An exposed valine, sitting among the charged side chains of a helical surface, marks this site on an HPt domain-containing protein from Fibrobacter intestinalis. The binder is a nanobody. All structures and shifts in binding here come from calculation, not experiment.

Target: MLSLLERFLNKFAADRSIYEQLVKSLAEKDAKGALAASHSLKGMTANLSMLKLSELFARQVAFFRTDRFEEASAMMPEIDDEFHRMIVLIEE

Starting nanobody: QVQLVESGGGLVQAGGSLRLSCAASGRTFGTYTMGWFRQAPGKEREFVAAINRLLDVTYYADSVKGRFTISRDNAKNTVYLQMNSLKPEDTAVYYCAAGRRLYGGYREEDMDYWGQGTQVTVSS

Computed backbone of the complex, before any changes:
Amino acid sequence: MLSLLERFLNKFAADRSIYEQLVKSLAEKDAKGALAASHSLKGMTANLSMLKLSELFARQVAFFRTDRFEEASAMMPEIDDEFHRMIVLIEE
Amino acid sequence: QVQLVESGGGLVQAGGSLRLSCAASGRTFGTYTMGWFRQAPGKEREFVAAINRLLDVTYYADSVKGRFTISRDNAKNTVYLQMNSLKPEDTAVYYCAAGRRLYGGYREEDMDYWGQGTQVTVSS
Repeated sequence: MLSLLERFLNKFAADRSIYEQLVKSLAEKDAKGALAASHSLKGMTANLSMLKLSELFARQVAFFRTDRFEEASAMMPEIDDEFHRMIVLIEE
Repeated sequence: QVQLVESGGGLVQAGGSLRLSCAASGRTFGTYTMGWFRQAPGKEREFVAAINRLLDVTYYADSVKGRFTISRDNAKNTVYLQMNSLKPEDTAVYYCAAGRRLYGGYREEDMDYWGQGTQVTVSS
């Protein structure tokens, strides 16, 4: 079994790829792609017990599902702050 | 850890040009923003230019717009600052910086990694 640190690094690498897809989909106004990425990130962060991030993505998914693209997009500064906080914590 | 190494500084006559380079090495994944700051003697360090590698968006301080151009070679993890029409007030130590934040990531406080700086001196 991989060590706890190795599991966090592996999951973070995978989450970062999907996180970048979320950001690119938002920039391209691709609501379907953004929803798919956000929903995947919600699940991943929940499974890693990153509860604040998971809650933020759950809220973002809800905006996407009710056709509130701009409100979902406006969450990104808060999401990015928490994402960065988790990266720093893991890399320490 | 990300290490940033600047090059290309020197002495140049007013009206001249210089091209600064900053090579990033180490764990560079997720460093979405790279840019340049400068500090003249006795002054606060100020923003010059930045580029977001994911969105390919550039930002410039008003004092350098139209004269300086930032670009990036993602394959080499290197950013360039082409400085044209240089003025004596451009004289400063130029620092490369990199940040892991994607949004609002070009302010000094948003930068996680810093180079040692390279001196640019513009004579009249």

Numbering is sequential along each chain, with no antibody scheme. That valine is target V23, and the nanobody surrounds it with L54 and L55 of CDR2 and L102 and Y103 of CDR3, while CDR1 meets target R16 and E20. Changes are always in the nanobody, and each mutant is compared with the parent, meaning the best design so far.

Y32R is predicted to bind far worse. The CDR1 tyrosine lies against target E20 and hydrogen-bonds to it, whereas the arginine mutant cannot be placed reliably. Arginine looks like a natural partner for glutamate, but it gives up the ring and may be repelled by target R16.

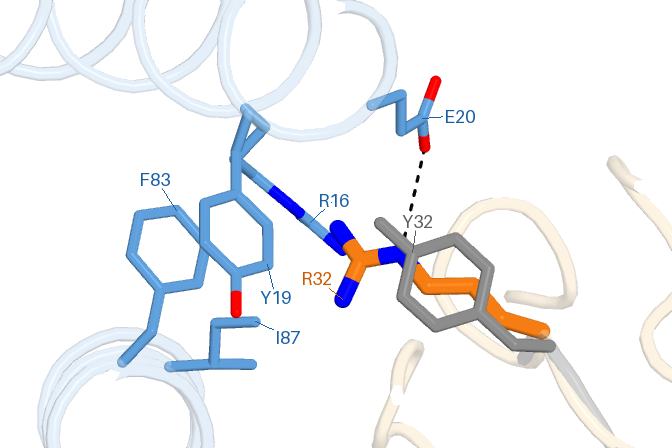
Y32R near target R16, Y19 and E20, with the old side chain gray, the new one orange and target residues blue. The close-ups each come from a single predicted structure, whose polar contacts are dashed; the discussion ignores those that don't recur across predictions.

T31V scores below the parent. This CDR1 threonine has no lasting contact with the target, and the mutant's binding geometry is uncertain, so the contacts do not explain the loss.

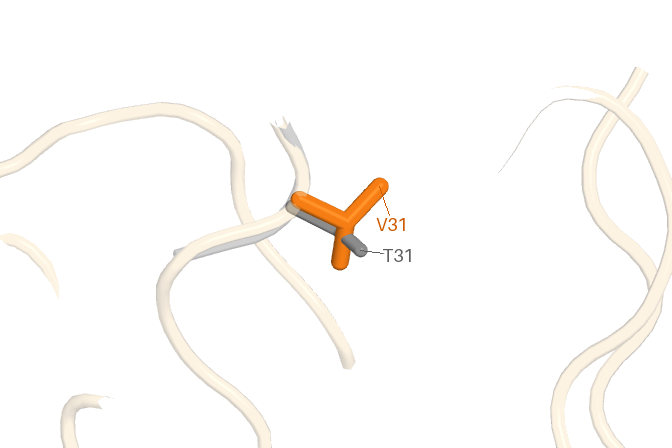
T31V, with no target residue close enough to draw.

Together, F29Q, L55P and Y103D are strongly disfavored by the calculation. In the parent, F29 rests on target R16, L55 on V23, and Y103 on V23, M76 and D80. No dependable pose emerges for the mutant. Lost packing and an aspartate beside target D80 are both plausible causes.

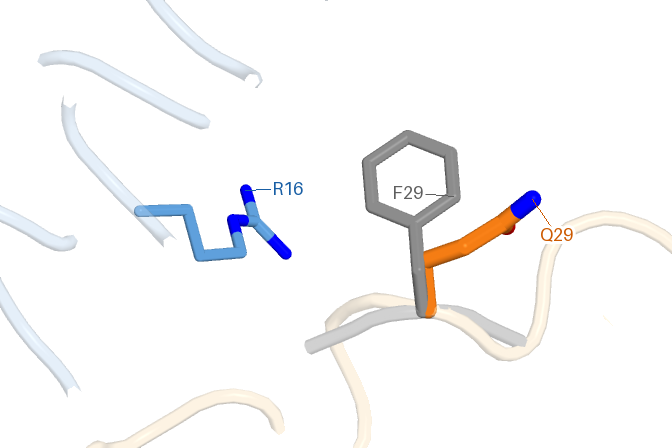
F29Q beside target R16, with the mutant laid onto the parent's pose.

Combining F29Q with G30Y and R101P is predicted to be very harmful. G30 only grazes target R16, but R101 in CDR3 forms a salt bridge with target D81 and both packs and hydrogen-bonds with H84. Proline cannot supply those polar interactions, though without a trustworthy model the blame stays shared.

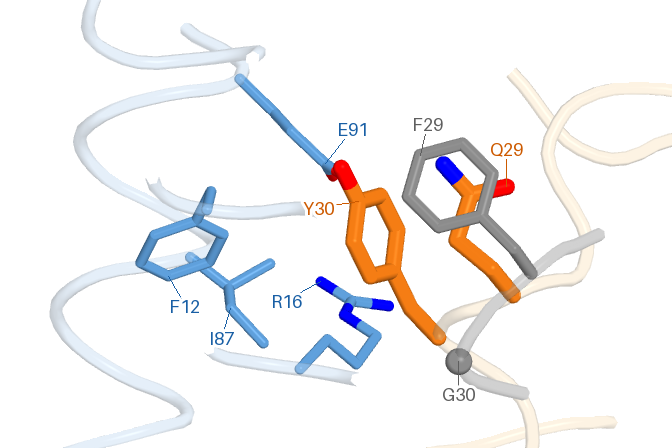
F29Q and G30Y overlaid on the parent's pose, near target F12, R16, I87 and E91.

The mutant carrying L102H, Y103L and Y113H scores far below the parent. L102 and Y103 cover target V23 and hydrogen-bond through their backbones to D80, while Y113 makes no steady contact. The new complex is poorly defined, perhaps because a polar histidine and a smaller leucine cover that patch badly.

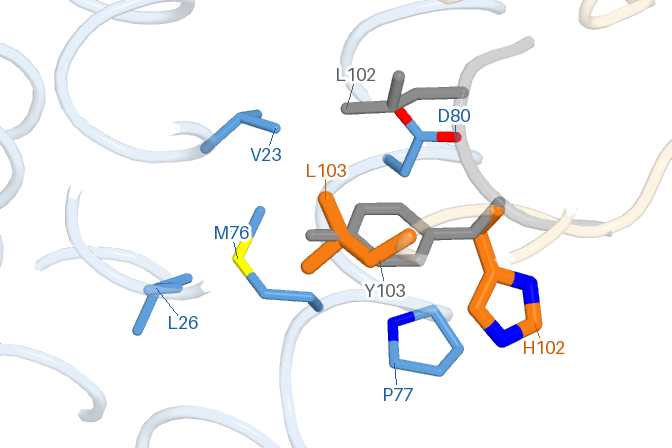
Y103L and L102H, with target V23, M76 and D80.

G30S is predicted to weaken binding greatly. The glycine's faint contact with target R16 does not account for this, and the serine mutant has no convincing pose. CDR1 may need a backbone shape that glycine adopts more easily.

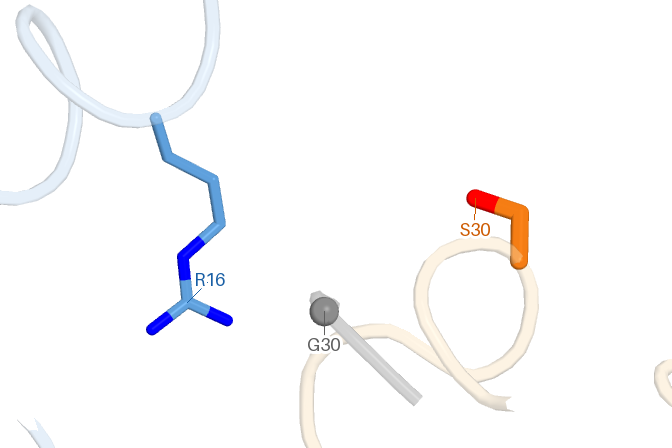
G30S near target R16, superimposed on the parent's pose.

With L54I, R100Y and L102I, the nanobody is predicted to bind better, and this becomes the parent. I54 keeps the leucine's contacts with target E20, V23 and K24. Y100 trades a salt bridge to target E91 for packing on H84 and I87, and I102 adds target Y19 while holding V23 and D80. Elsewhere, nanobody R27 now pairs with E91, and nanobody D112 packs and hydrogen-bonds with H84. Broader packing with E91 still paired could explain the gain, but no change is tested alone.

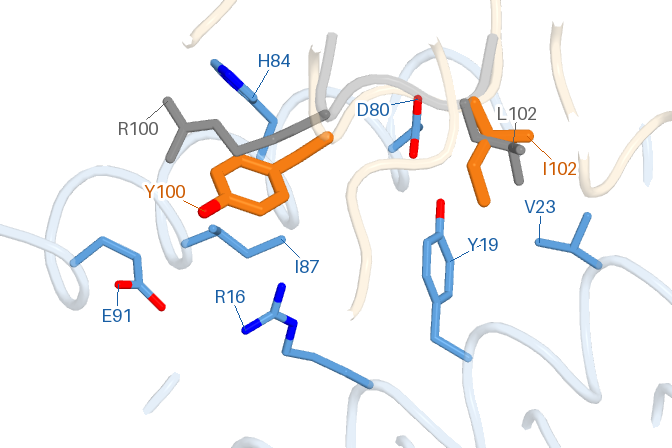
R100Y and L102I among target Y19, V23, H84, I87 and E91.

R53V is predicted to be helpful and is carried forward. In the parent, this CDR2 arginine forms a salt bridge with target E20. Valine makes no steady contact, yet nanobody F29 gains packing on target L9, F12 and A13. An exposed salt bridge often barely repays the cost of shedding water, and removing this one may let the loops settle differently.

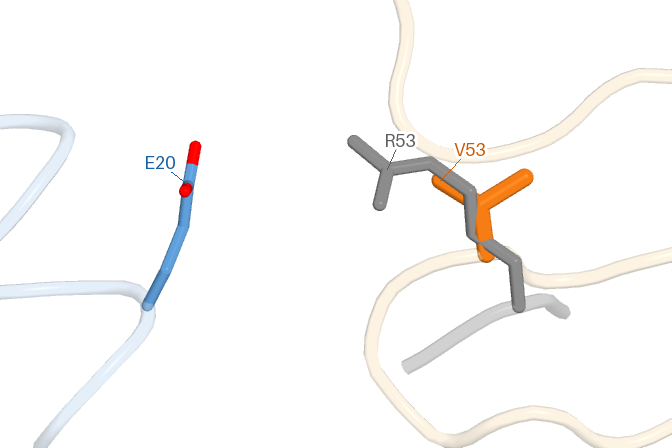
R53V and target E20.

The calculation heavily disfavors Y32E, I54H and D112T as a set. By now Y32 packs and hydrogen-bonds with both target R16 and E20, I54 lies across E20, V23 and K24, and D112 holds H84. The mutant cannot be positioned with confidence, possibly because every CDR is disturbed at once.

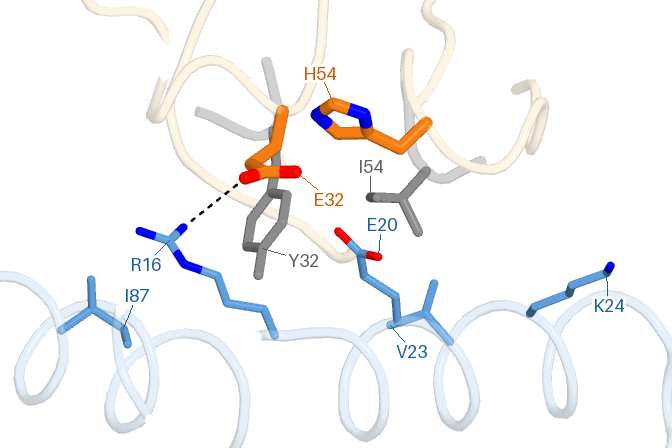
Y32E and I54H, with target R16, E20, V23 and K24.

G30Q, I54Y and I102K give a mutant predicted to bind much worse. The parent's G30 backbone hydrogen-bonds to target R16, and its isoleucines flank V23. With no reliable structure to inspect, the suspects are the lost glycine, crowding at 54 and a charge pushed against target Y19 and V23.

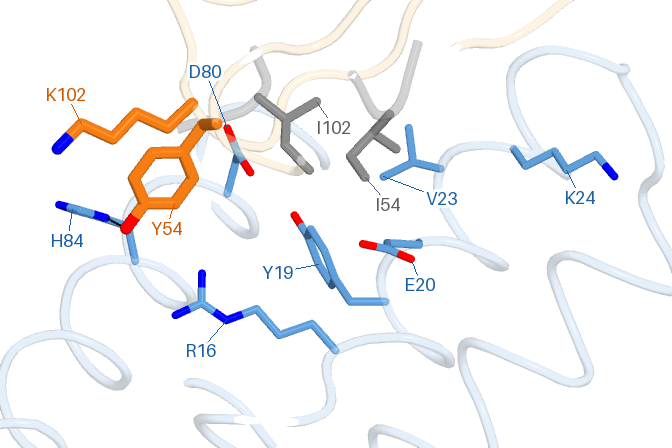
I102K and I54Y around target Y19, E20, V23 and K24.

F29L, Y32E and I102F together score below the parent. L29 touches only target R16 and I87, a smaller patch than F29 covered. E32 gains a salt bridge to target R16 but sits near the like charge of E20, which may cancel the benefit. F102 keeps the isoleucine's contacts and adds E20, while nanobody I54 loses V23 and G30 loses its bond to R16.

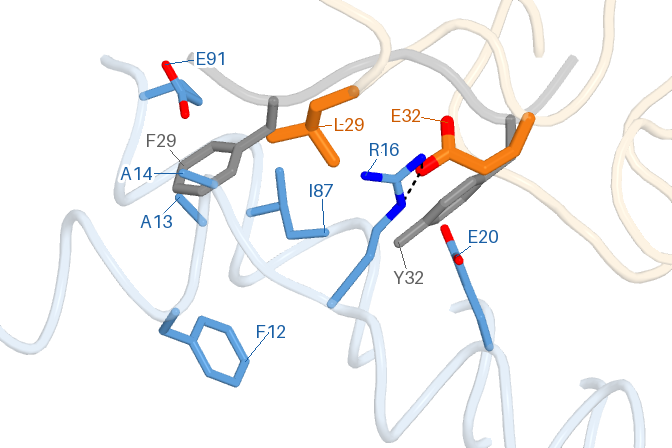
F29L and Y32E near target F12, R16, E20 and I87.

A large loss of binding is predicted for Y32N, Y100L and Y103R. These tyrosines contact target R16 and E20 from position 32, H84, I87 and E91 from 100, and V23, M76 and D80 from 103. Where the replacements sit is unclear, but removing so much aromatic surface is probably costly.

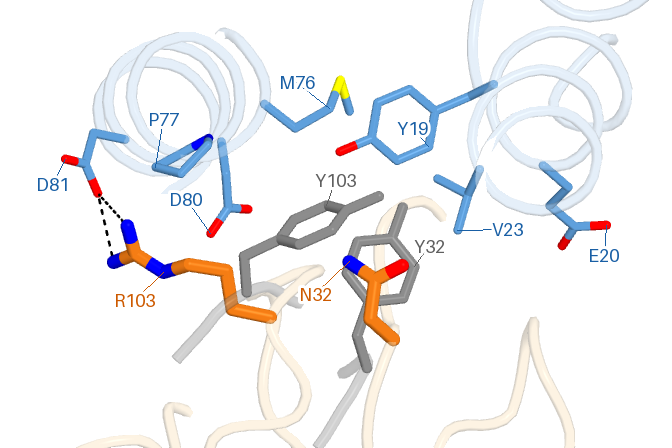
Y103R and Y32N, with target E20, V23, M76 and D80.

F29S, M34T and M111Y are favored by the calculation, and all three pass into the parent. S29 gives up the phenylalanine's broad packing, including target L9, F12 and A13, and positions 34 and 111 make no steady contact before or after. Nanobody Y32 also stops packing on R16, as does Y100 on H84. The contacts do not explain the gain; an effect on loop shape is one possibility.

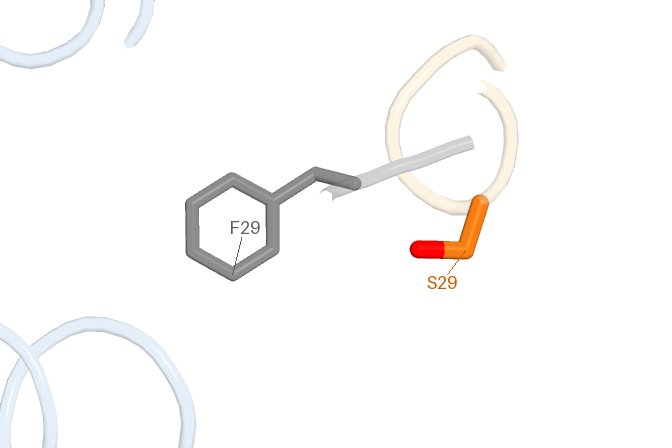
F29S, with the old binder laid onto the new pose and no target residue near enough to draw.

The combination of Y32D, L55I and R101H scores far below this parent. D32 puts a negative charge near target E20, and H101 stays on H84 but swaps the D81 salt bridge for a hydrogen bond to D80. The nanobody shifts: I55 takes over target E20, V23 and K24 from I54, V57 reaches target A27, and R107 pairs with D81. Those new contacts apparently fail to compensate.

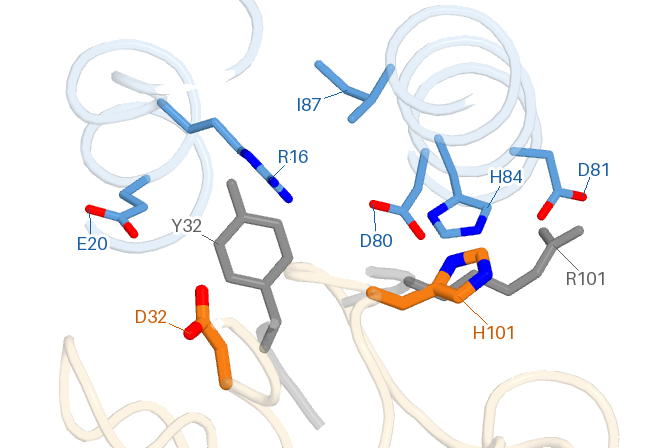
R101H and Y32D among target E20, D80, D81 and H84.

R27S is predicted to be harmless but no real improvement, so the parent keeps R27. A salt bridge from CDR1 to target E91 becomes a hydrogen bond, suggesting that a neutral polar partner is enough here.

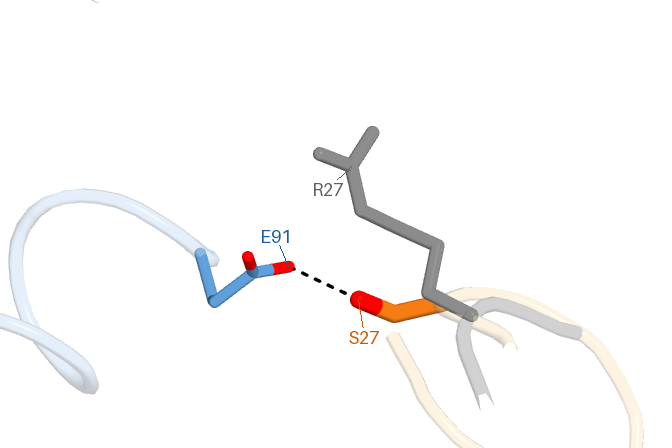
R27S beside target E91.

Y32F, R101S and I102T are predicted to weaken binding sharply. They remove the hydroxyl from a residue that hydrogen-bonds to target R16 and E20, the charge that pairs with D81, and some nonpolar surface facing Y19 and V23. Any of these could matter, and the modelled complex is too uncertain to say which.

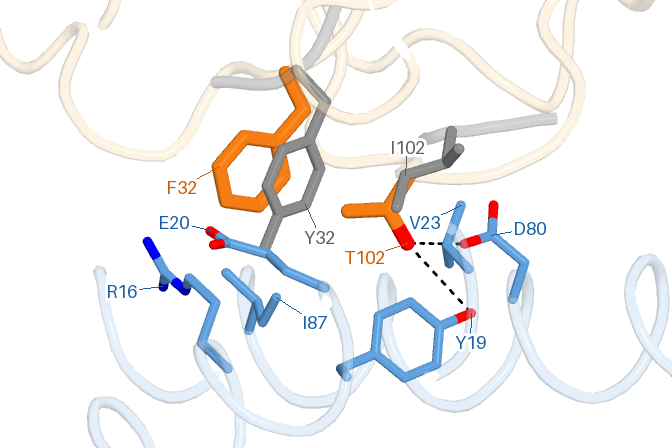
I102T and Y32F near target R16, Y19, E20 and V23.

Changing V53G, G104R and G105A together is predicted to be very harmful. None of the original residues has a steady target contact. R104 gains a salt bridge to target D81, while nanobody Y100 moves its packing from E91 to H84 and D112 stops packing on H84. The CDR3 glycines may support a loop shape worth more than the added charge pair.

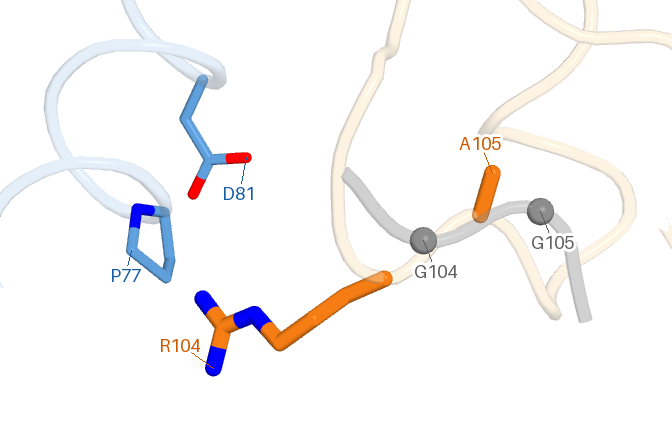
G104R and G105A, with target P77 and D81.

The best design overall carries F29S, M34T, R53V, L54I, R100Y, L102I and M111Y. It is predicted to bind far better than the start, and its interface is modelled with confidence.

Its sequence: QVQLVESGGGLVQAGGSLRLSCAASGRTSGTYTTGWFRQAPGKEREFVAAINVILDVTYYADSVKGRFTISRDNAKNTVYLQMNSLKPEDTAVYYCAAGYRIYGGYREEDYDYWGQGTQVTVSS

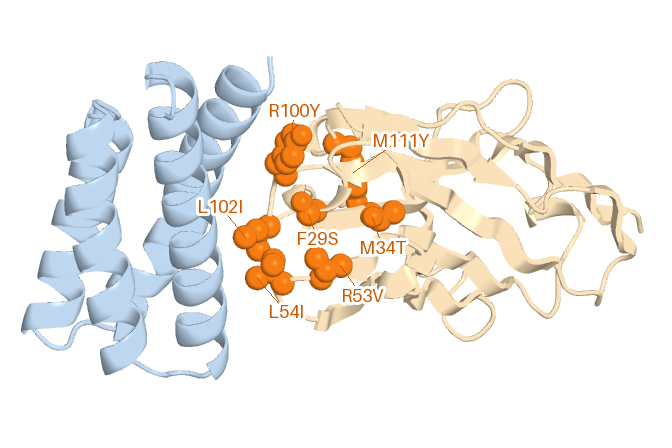
The final complex, with the target pale blue, the nanobody pale orange and side chains that differ from the start as orange spheres.

For this target, the predictions favor a nonpolar cover over V23: I54, L55 and I102, with Y103 extending to target M76 and the backbones of 102 and 103 bonding to D80. Around it, they favor Y32 for target R16 and E20, Y100 against I87 and E91, R101 paired with D81, and D112 on H84. Nanobody position 27 accepts arginine or serine, 53 scores better as valine than arginine, and 29 need not be aromatic, at least alongside T34 and Y111.

The calculations argue for keeping G30, T31 and Y32, each of which loses ground when changed alone. Less directly, since the evidence comes from combined changes, they argue against putting charged or more polar residues around target V23, replacing R101, or filling in G104 and G105. An extra salt bridge is not enough reason to keep a mutant, as predicted binding here can fall when one is gained and rise when one is lost.